Engineer: The target is the hemerythrin-like domain-containing protein from Avrilella dinanensis.

Target sequence: MIVPTSQSLKDLIKTDYHCVYVFSSSLREYLKTESDLTKVNEYAQWFWKEYFEEQCLVEEQFFALHLSEDLPDFKKILAQHRRLKRLFTSPKNLFKALNRIEEELDAHLKFEERTLKFWLKDKTIRMKNHVDWHDFESINREYFQKKRKVSP

Starting binder: MTKEELAKLSKEELRRRFNQVFQYWRHKAAFVEIFPGSPLAEAYRRTVAAYEEEMDDVLEELAK

Analyst: All structures and binding effects discussed here are predicted rather than measured.

Engineer: The first mutant is F22Y+A29L+S38A. Binder Phe22 rests against target Ile139, Glu142 and Tyr143, binder Ala29 has no stable contact, and binder Ser38 hydrogen-bonds to target Tyr30. What happens?

Analyst: Predicted affinity increases, making this the running best. Tyr22 keeps the ring's contacts and adds a hydrogen bond to target Glu142, which loses its salt bridge to binder Arg26. Leu29 finds no steady partner, and Ala38 only grazes target Tyr30. The new hydroxyl may help, but the three changes share the credit.

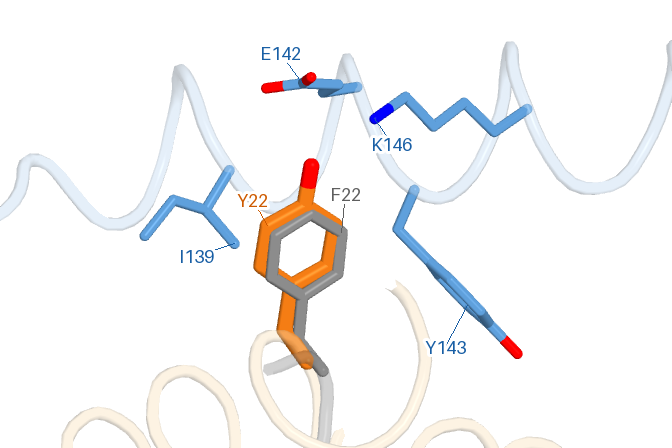
F22Y, with the old side chain gray, the new one orange, and target Ile139, Glu142, Tyr143 and Lys146 blue. Dashes in these pictures mark polar contacts in a single prediction; the discussion ignores those that don't recur across predictions.

Engineer: What about R26K+A38G? Binder Arg26 forms a salt bridge with target Glu50 and hydrogen-bonds to its backbone, while binder Ala38, in the loop, brushes target Tyr30.

Analyst: Predicted affinity decreases sharply. Lys26 keeps the backbone bond and touches target Trp46 but lacks the salt bridge, and Gly38 has no stable contact. Weaker charge pairing or a floppier loop could be responsible.

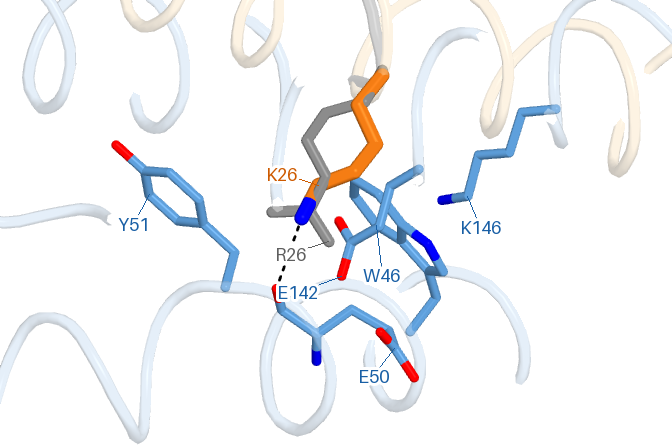
R26K beside target Trp46, Glu50 and Tyr51.

Engineer: And F18Y? Binder Phe18, on helix 2, sits among target Phe136, Ile139, Asn140 and Tyr143.

Analyst: That is predicted to be harmful. The binder shifts, Tyr18 makes no lasting contact, and its neighbors let go of target Phe136 and Ile139. This largely hydrophobic patch probably accommodates a hydroxyl poorly.

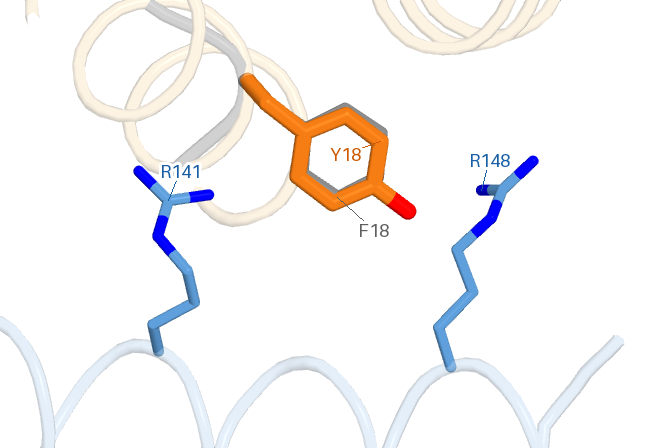
F18Y near target Arg141 and Arg148, with the old binder laid onto the new pose.

Engineer: F35M changes a binder loop residue touching target Tyr30, Lys39, Val40 and Tyr43. How does it fare?

Analyst: It is predicted to be helpful and joins the running best. Met35 keeps all those partners except Tyr30, and binder Ile34 gains packing against target Lys39 and Trp46. A flexible hydrophobic chain may let its neighbor settle better than a rigid ring does.

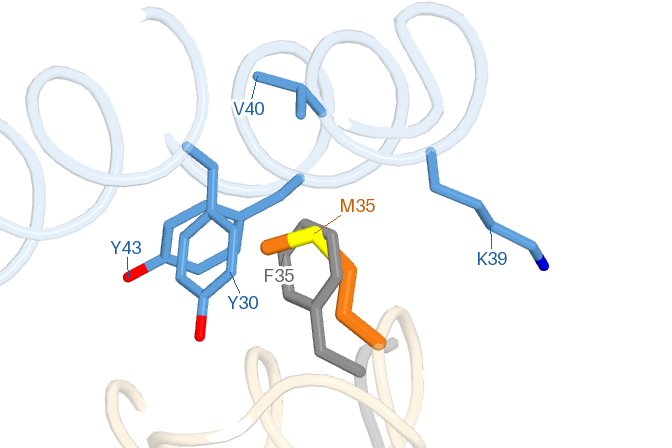
F35M among target Tyr30, Lys39, Val40 and Tyr43.

Engineer: What does M55E+L62F do? On binder helix 3, Met55 touches target Tyr143, and Leu62 touches target Phe136.

Analyst: It brings a large decrease in predicted affinity. No reliable binding arrangement emerges, so the new contacts are unknown. A charge beside one aromatic ring, or extra bulk beside the other, may disrupt packing.

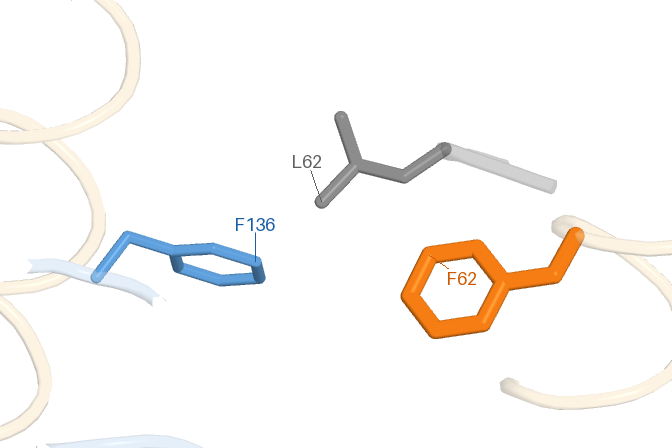
L62F beside target Phe136, with the mutant laid onto the earlier pose.

Engineer: Consider R15N+Y44L+L59D. Binder Arg15 and Leu59 both touch target Phe136, Leu59 also meets target Tyr143, and binder Tyr44 hydrogen-bonds to target Ser26.

Analyst: This is predicted to be very harmful, and the binder cannot be placed with confidence. Aspartate against aromatic rings is a plausible cause, since burying a charge is costly, but the other changes may contribute.

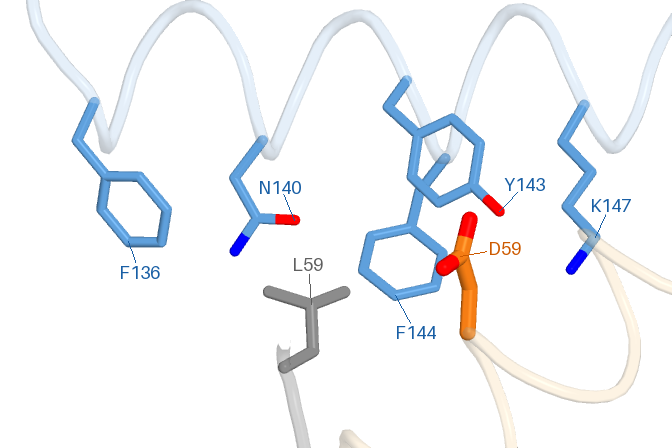
L59D near target Phe136, Tyr143 and Phe144, with the mutant laid onto the earlier pose.

Engineer: And R15V+Y44F, at the same contacts with target Phe136 and Ser26?

Analyst: Predicted affinity decreases steeply. Val15 nestles against target Val131, Trp133 and Phe136, while Phe44 meets target Val22 and cannot make the Ser26 bond. Losing that bond or the arginine may outweigh the added hydrophobic contact.

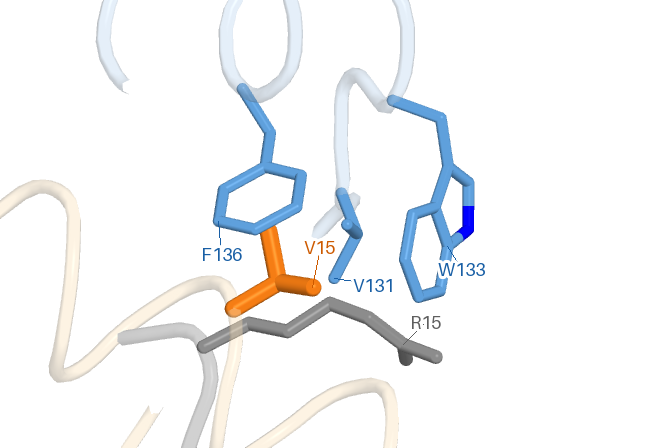
R15V with target Val131, Trp133 and Phe136.

Engineer: How about Q20I+Y24F+L40M? Binder Gln20 hydrogen-bonds to target Thr15, binder Tyr24 lies against target Thr15, His18 and Cys19, and binder Leu40 hydrogen-bonds through its backbone to target Tyr30.

Analyst: The set is predicted to be harmless but no better, so the running best stays. Ile20 touches target Asp11, Phe24 retains the ring's contacts, and Met40 lies along target Ser26, Glu29 and Tyr30. The hydroxyl at binder position 24 appears dispensable.

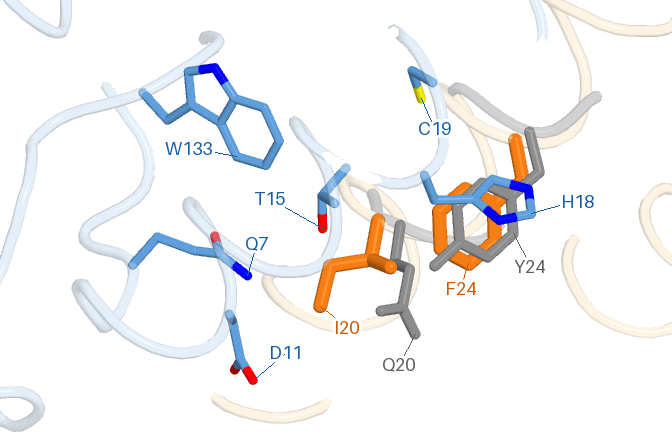
Y24F and Q20I near target Asp11, Thr15, His18 and Cys19.

Engineer: What of Y22F+Y44H? These binder tyrosines hydrogen-bond to target Glu142 and Ser26, respectively.

Analyst: Predicted affinity decreases. Phe22 keeps its packing without the bond, and His44 has no steady partner. That suggests at least one of these tyrosines makes a useful polar contact.

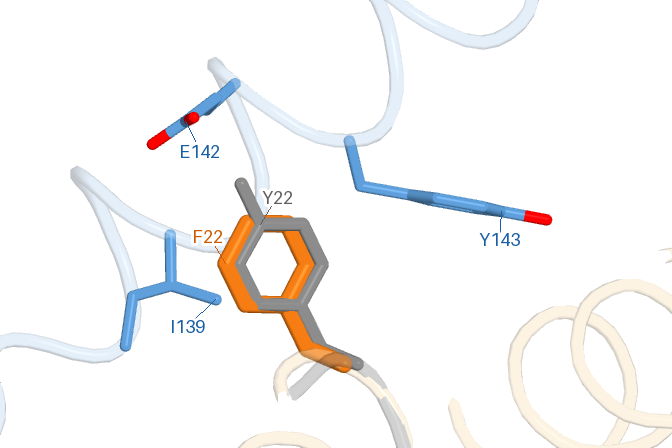
Y22F beside target Ile139, Glu142 and Tyr143.

Engineer: Take R26K+I34P. Binder Arg26 now touches target Trp46 and bonds to the Glu50 backbone, close to the like charge of target Lys146. Binder Ile34 contacts target Lys39, Glu42, Tyr43 and Trp46.

Analyst: The pair is predicted to be very harmful, leaving no trustworthy model of the complex. Proline may distort the end of helix 2, though R26K also appears in an earlier large loss.

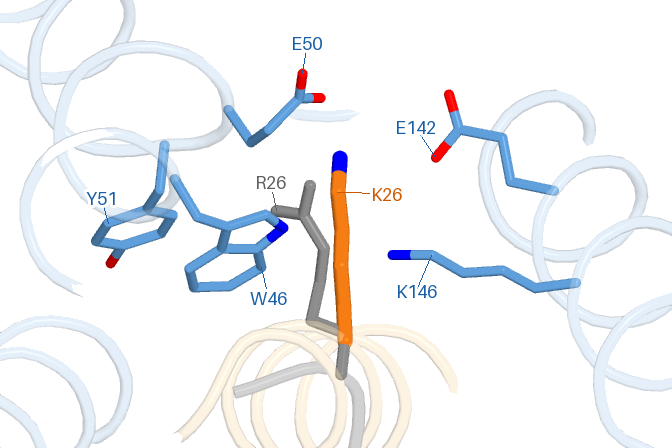
R26K near target Trp46, Glu50 and Lys146, with the mutant laid onto the earlier pose.

Engineer: What does F18Y do with binder Met35 in place? Phe18 still meets target Phe136, Ile139, Asn140 and Tyr143.

Analyst: Again, predicted affinity decreases. Tyr18 touches target Phe144 instead, and its neighbors lose target Phe136 and Ile139 as before. The repeat supports a poor fit for the hydroxyl.

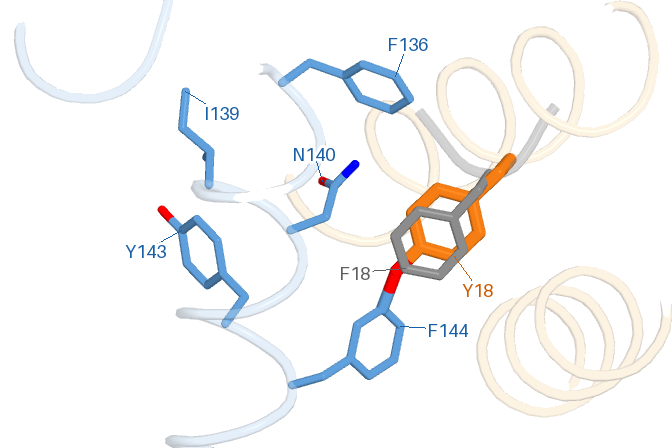
F18Y among target Phe136, Ile139, Asn140, Tyr143 and Phe144.

Engineer: And M35E+L59V? Binder Met35 contacts target Lys39, Val40 and Tyr43, and binder Leu59 contacts target Phe136 and Tyr143.

Analyst: Predicted affinity decreases greatly, and the binder's placement becomes uncertain. Glutamate may suit that hydrophobic surface poorly despite the nearby lysine, while valine is shorter than leucine and less favorable in helices.

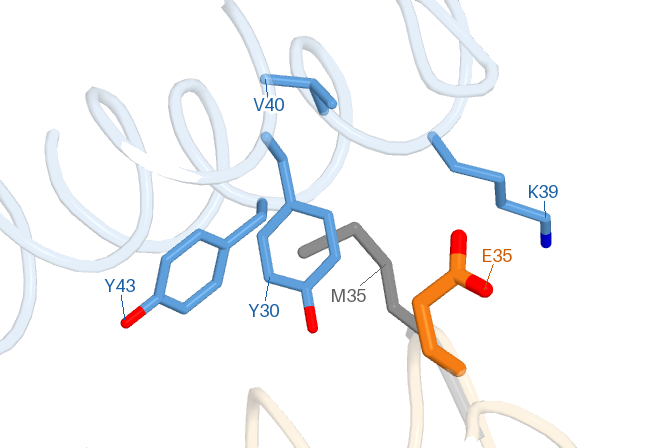
M35E near target Lys39, Val40 and Tyr43, with the mutant laid onto the earlier pose.

Engineer: Next is Y24L+Y44L+D56I. Binder Tyr24 covers target Thr15, His18 and Cys19, and binder Tyr44 bonds to target Ser26. Binder Asp56 hydrogen-bonds to target Tyr143 and pairs with target Lys147.

Analyst: Together they are predicted to be very harmful, with no dependable pose. Removing two rings and several polar links may explain it, but their effects cannot be separated.

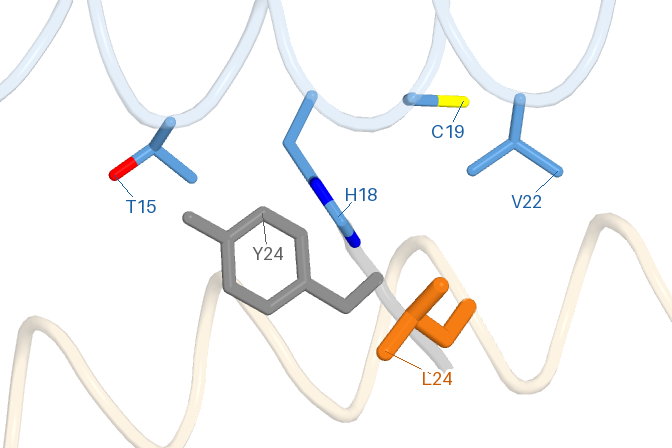
Y24L with target Thr15, His18, Cys19 and Val22.

Engineer: What about Y24A+L29A? Binder Tyr24 has those same partners, and binder Leu29 has no regular contact.

Analyst: There is a large decrease in predicted affinity, and the binding geometry is unresolved. Alanine probably cannot cover the surface that tyrosine or phenylalanine covers at position 24, though Leu29 could matter indirectly.

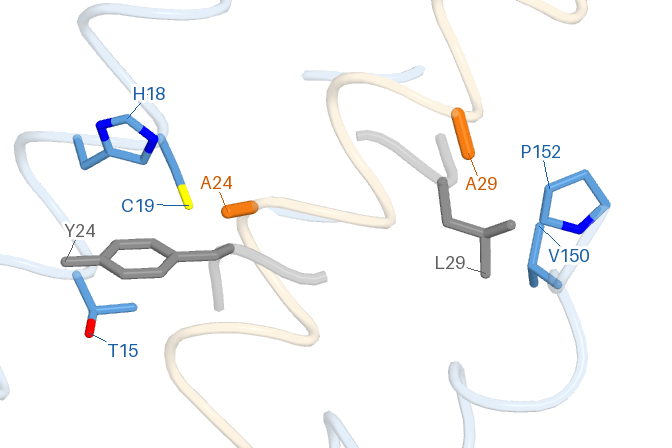
Y24A and L29A with target Thr15, His18, Cys19, Val150 and Pro152.

Engineer: How does K28Y+A63D fare? Binder Lys28 touches target Val22, and binder Ala63 has no stable partner.

Analyst: Predicted affinity increases, and both changes enter the running best. Tyr28 keeps the Val22 contact and hydrogen-bonds to target His18, while Asp63 forms a salt bridge with target Arg141. Binder Arg15 and Phe18 trade target Phe136 for Glu137, and Phe18 also reaches Arg141. Either new polar link, or this rearrangement, could supply the gain.

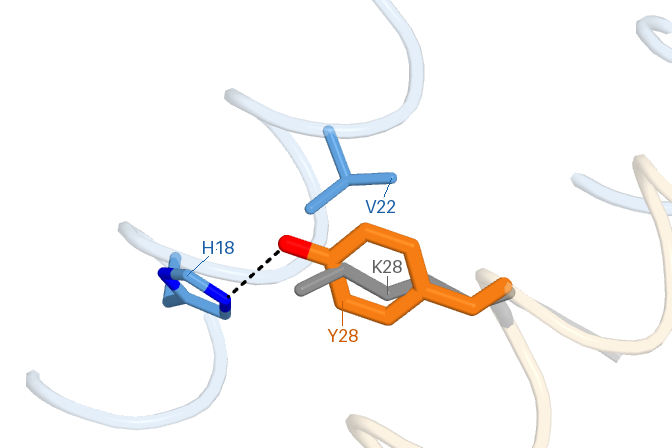
K28Y beside target His18 and Val22.

Engineer: And F31L+L59I? Binder Phe31 sits against target Ser26, Tyr30 and Tyr43, and binder Leu59 now meets target Arg141 and Phe144.

Analyst: That is predicted to be very harmful. The binder shifts, Leu31 loses target Ser26, and Ile59 exchanges target Arg141 for Tyr143. Both remain hydrophobic, so size and shape probably matter at one or both sites.

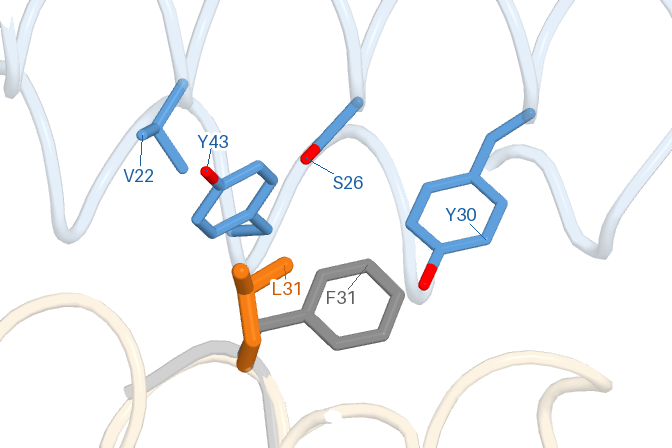
F31L with target Val22, Ser26, Tyr30 and Tyr43.

Engineer: What about H27F+E52R? Binder His27 lies among target Cys19, Trp46, Phe47 and Tyr51, and binder Glu52 touches target Phe144 and Arg148.

Analyst: Predicted affinity decreases. Phe27 keeps the same partners, while Arg52 touches target Lys147 and makes hydrogen bonds with target Tyr143 and Val150. Binder Arg15 and Phe18 return to target Phe136. These contacts do not clearly explain the loss.

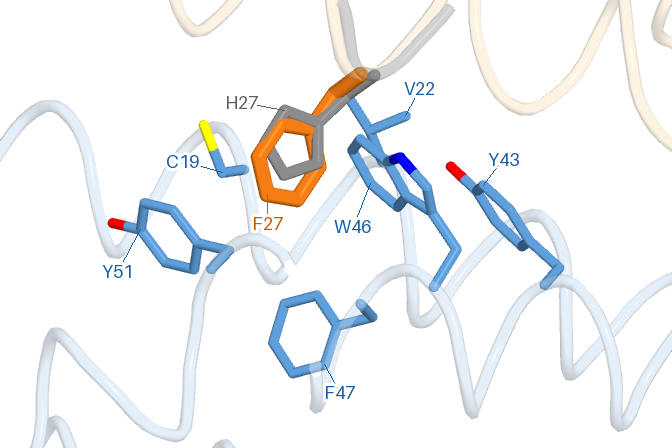
H27F among target Cys19, Trp46, Phe47 and Tyr51.

Engineer: And F18Y+L40F? Binder Phe18 now contacts target Glu137, Asn140, Arg141 and Phe144. Binder Leu40 touches target Glu29 and Tyr30, bonding to the latter through its backbone.

Analyst: The pair is predicted to be harmful. Tyr18 has no steady contact, and Phe40 keeps only target Glu29. This fits the earlier F18Y results, leaving the effect of L40F uncertain.

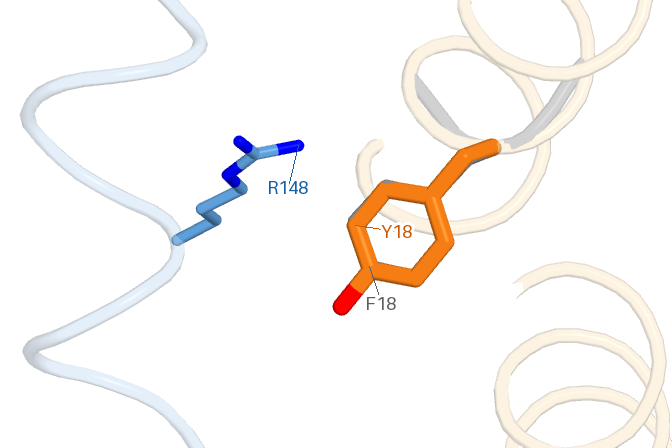
F18Y near target Arg148, with the old binder laid onto the new pose.

Engineer: Which design is best overall?

Analyst: The one carrying F22Y+K28Y+A29L+F35M+S38A+A63D. Its predicted affinity is far above the starting binder's, and its interface is modelled with confidence.

Final sequence: MTKEELAKLSKEELRRRFNQVYQYWRHYLAFVEIMPGAPLAEAYRRTVAAYEEEMDDVLEELDK

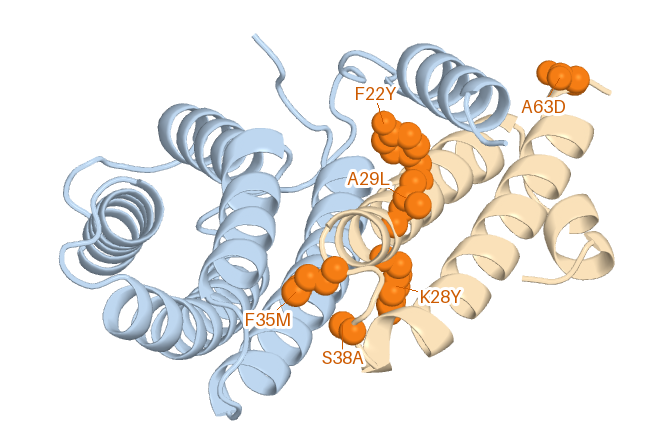
The whole final complex, with the target pale blue, the binder pale orange and the changed side chains as orange spheres.

Engineer: So what does this target want from a binder?

Analyst: The predictions favor a row of rings along binder helix 2: Phe18 and Tyr22 against target Asn140 and Phe144, Tyr24 and Tyr28 around target His18, His27 beside target Trp46 and Phe47, and Phe31 against target Tyr30 and Tyr43. Phenylalanine also appears acceptable at position 24. Hydrophobic binder Ile34 and Met35 cover target Lys39 and Tyr43, with F35M the only gain traced to a single change, and binder Leu59 supports helix 3 against target Phe144.

They also favor polar links from binder to target: Arg26 to the Glu50 backbone, Tyr44 to Ser26, Asp56 to Arg148 and Asp63 to Arg141.

The clearest thing to avoid is tyrosine at binder position 18. Less certainly, because these changes come in combinations, the predictions disfavor acidic residues at binder positions 35, 55 and 59, lysine at 26, proline at 34, nonaromatic residues at 24 or 31, and replacing Tyr44.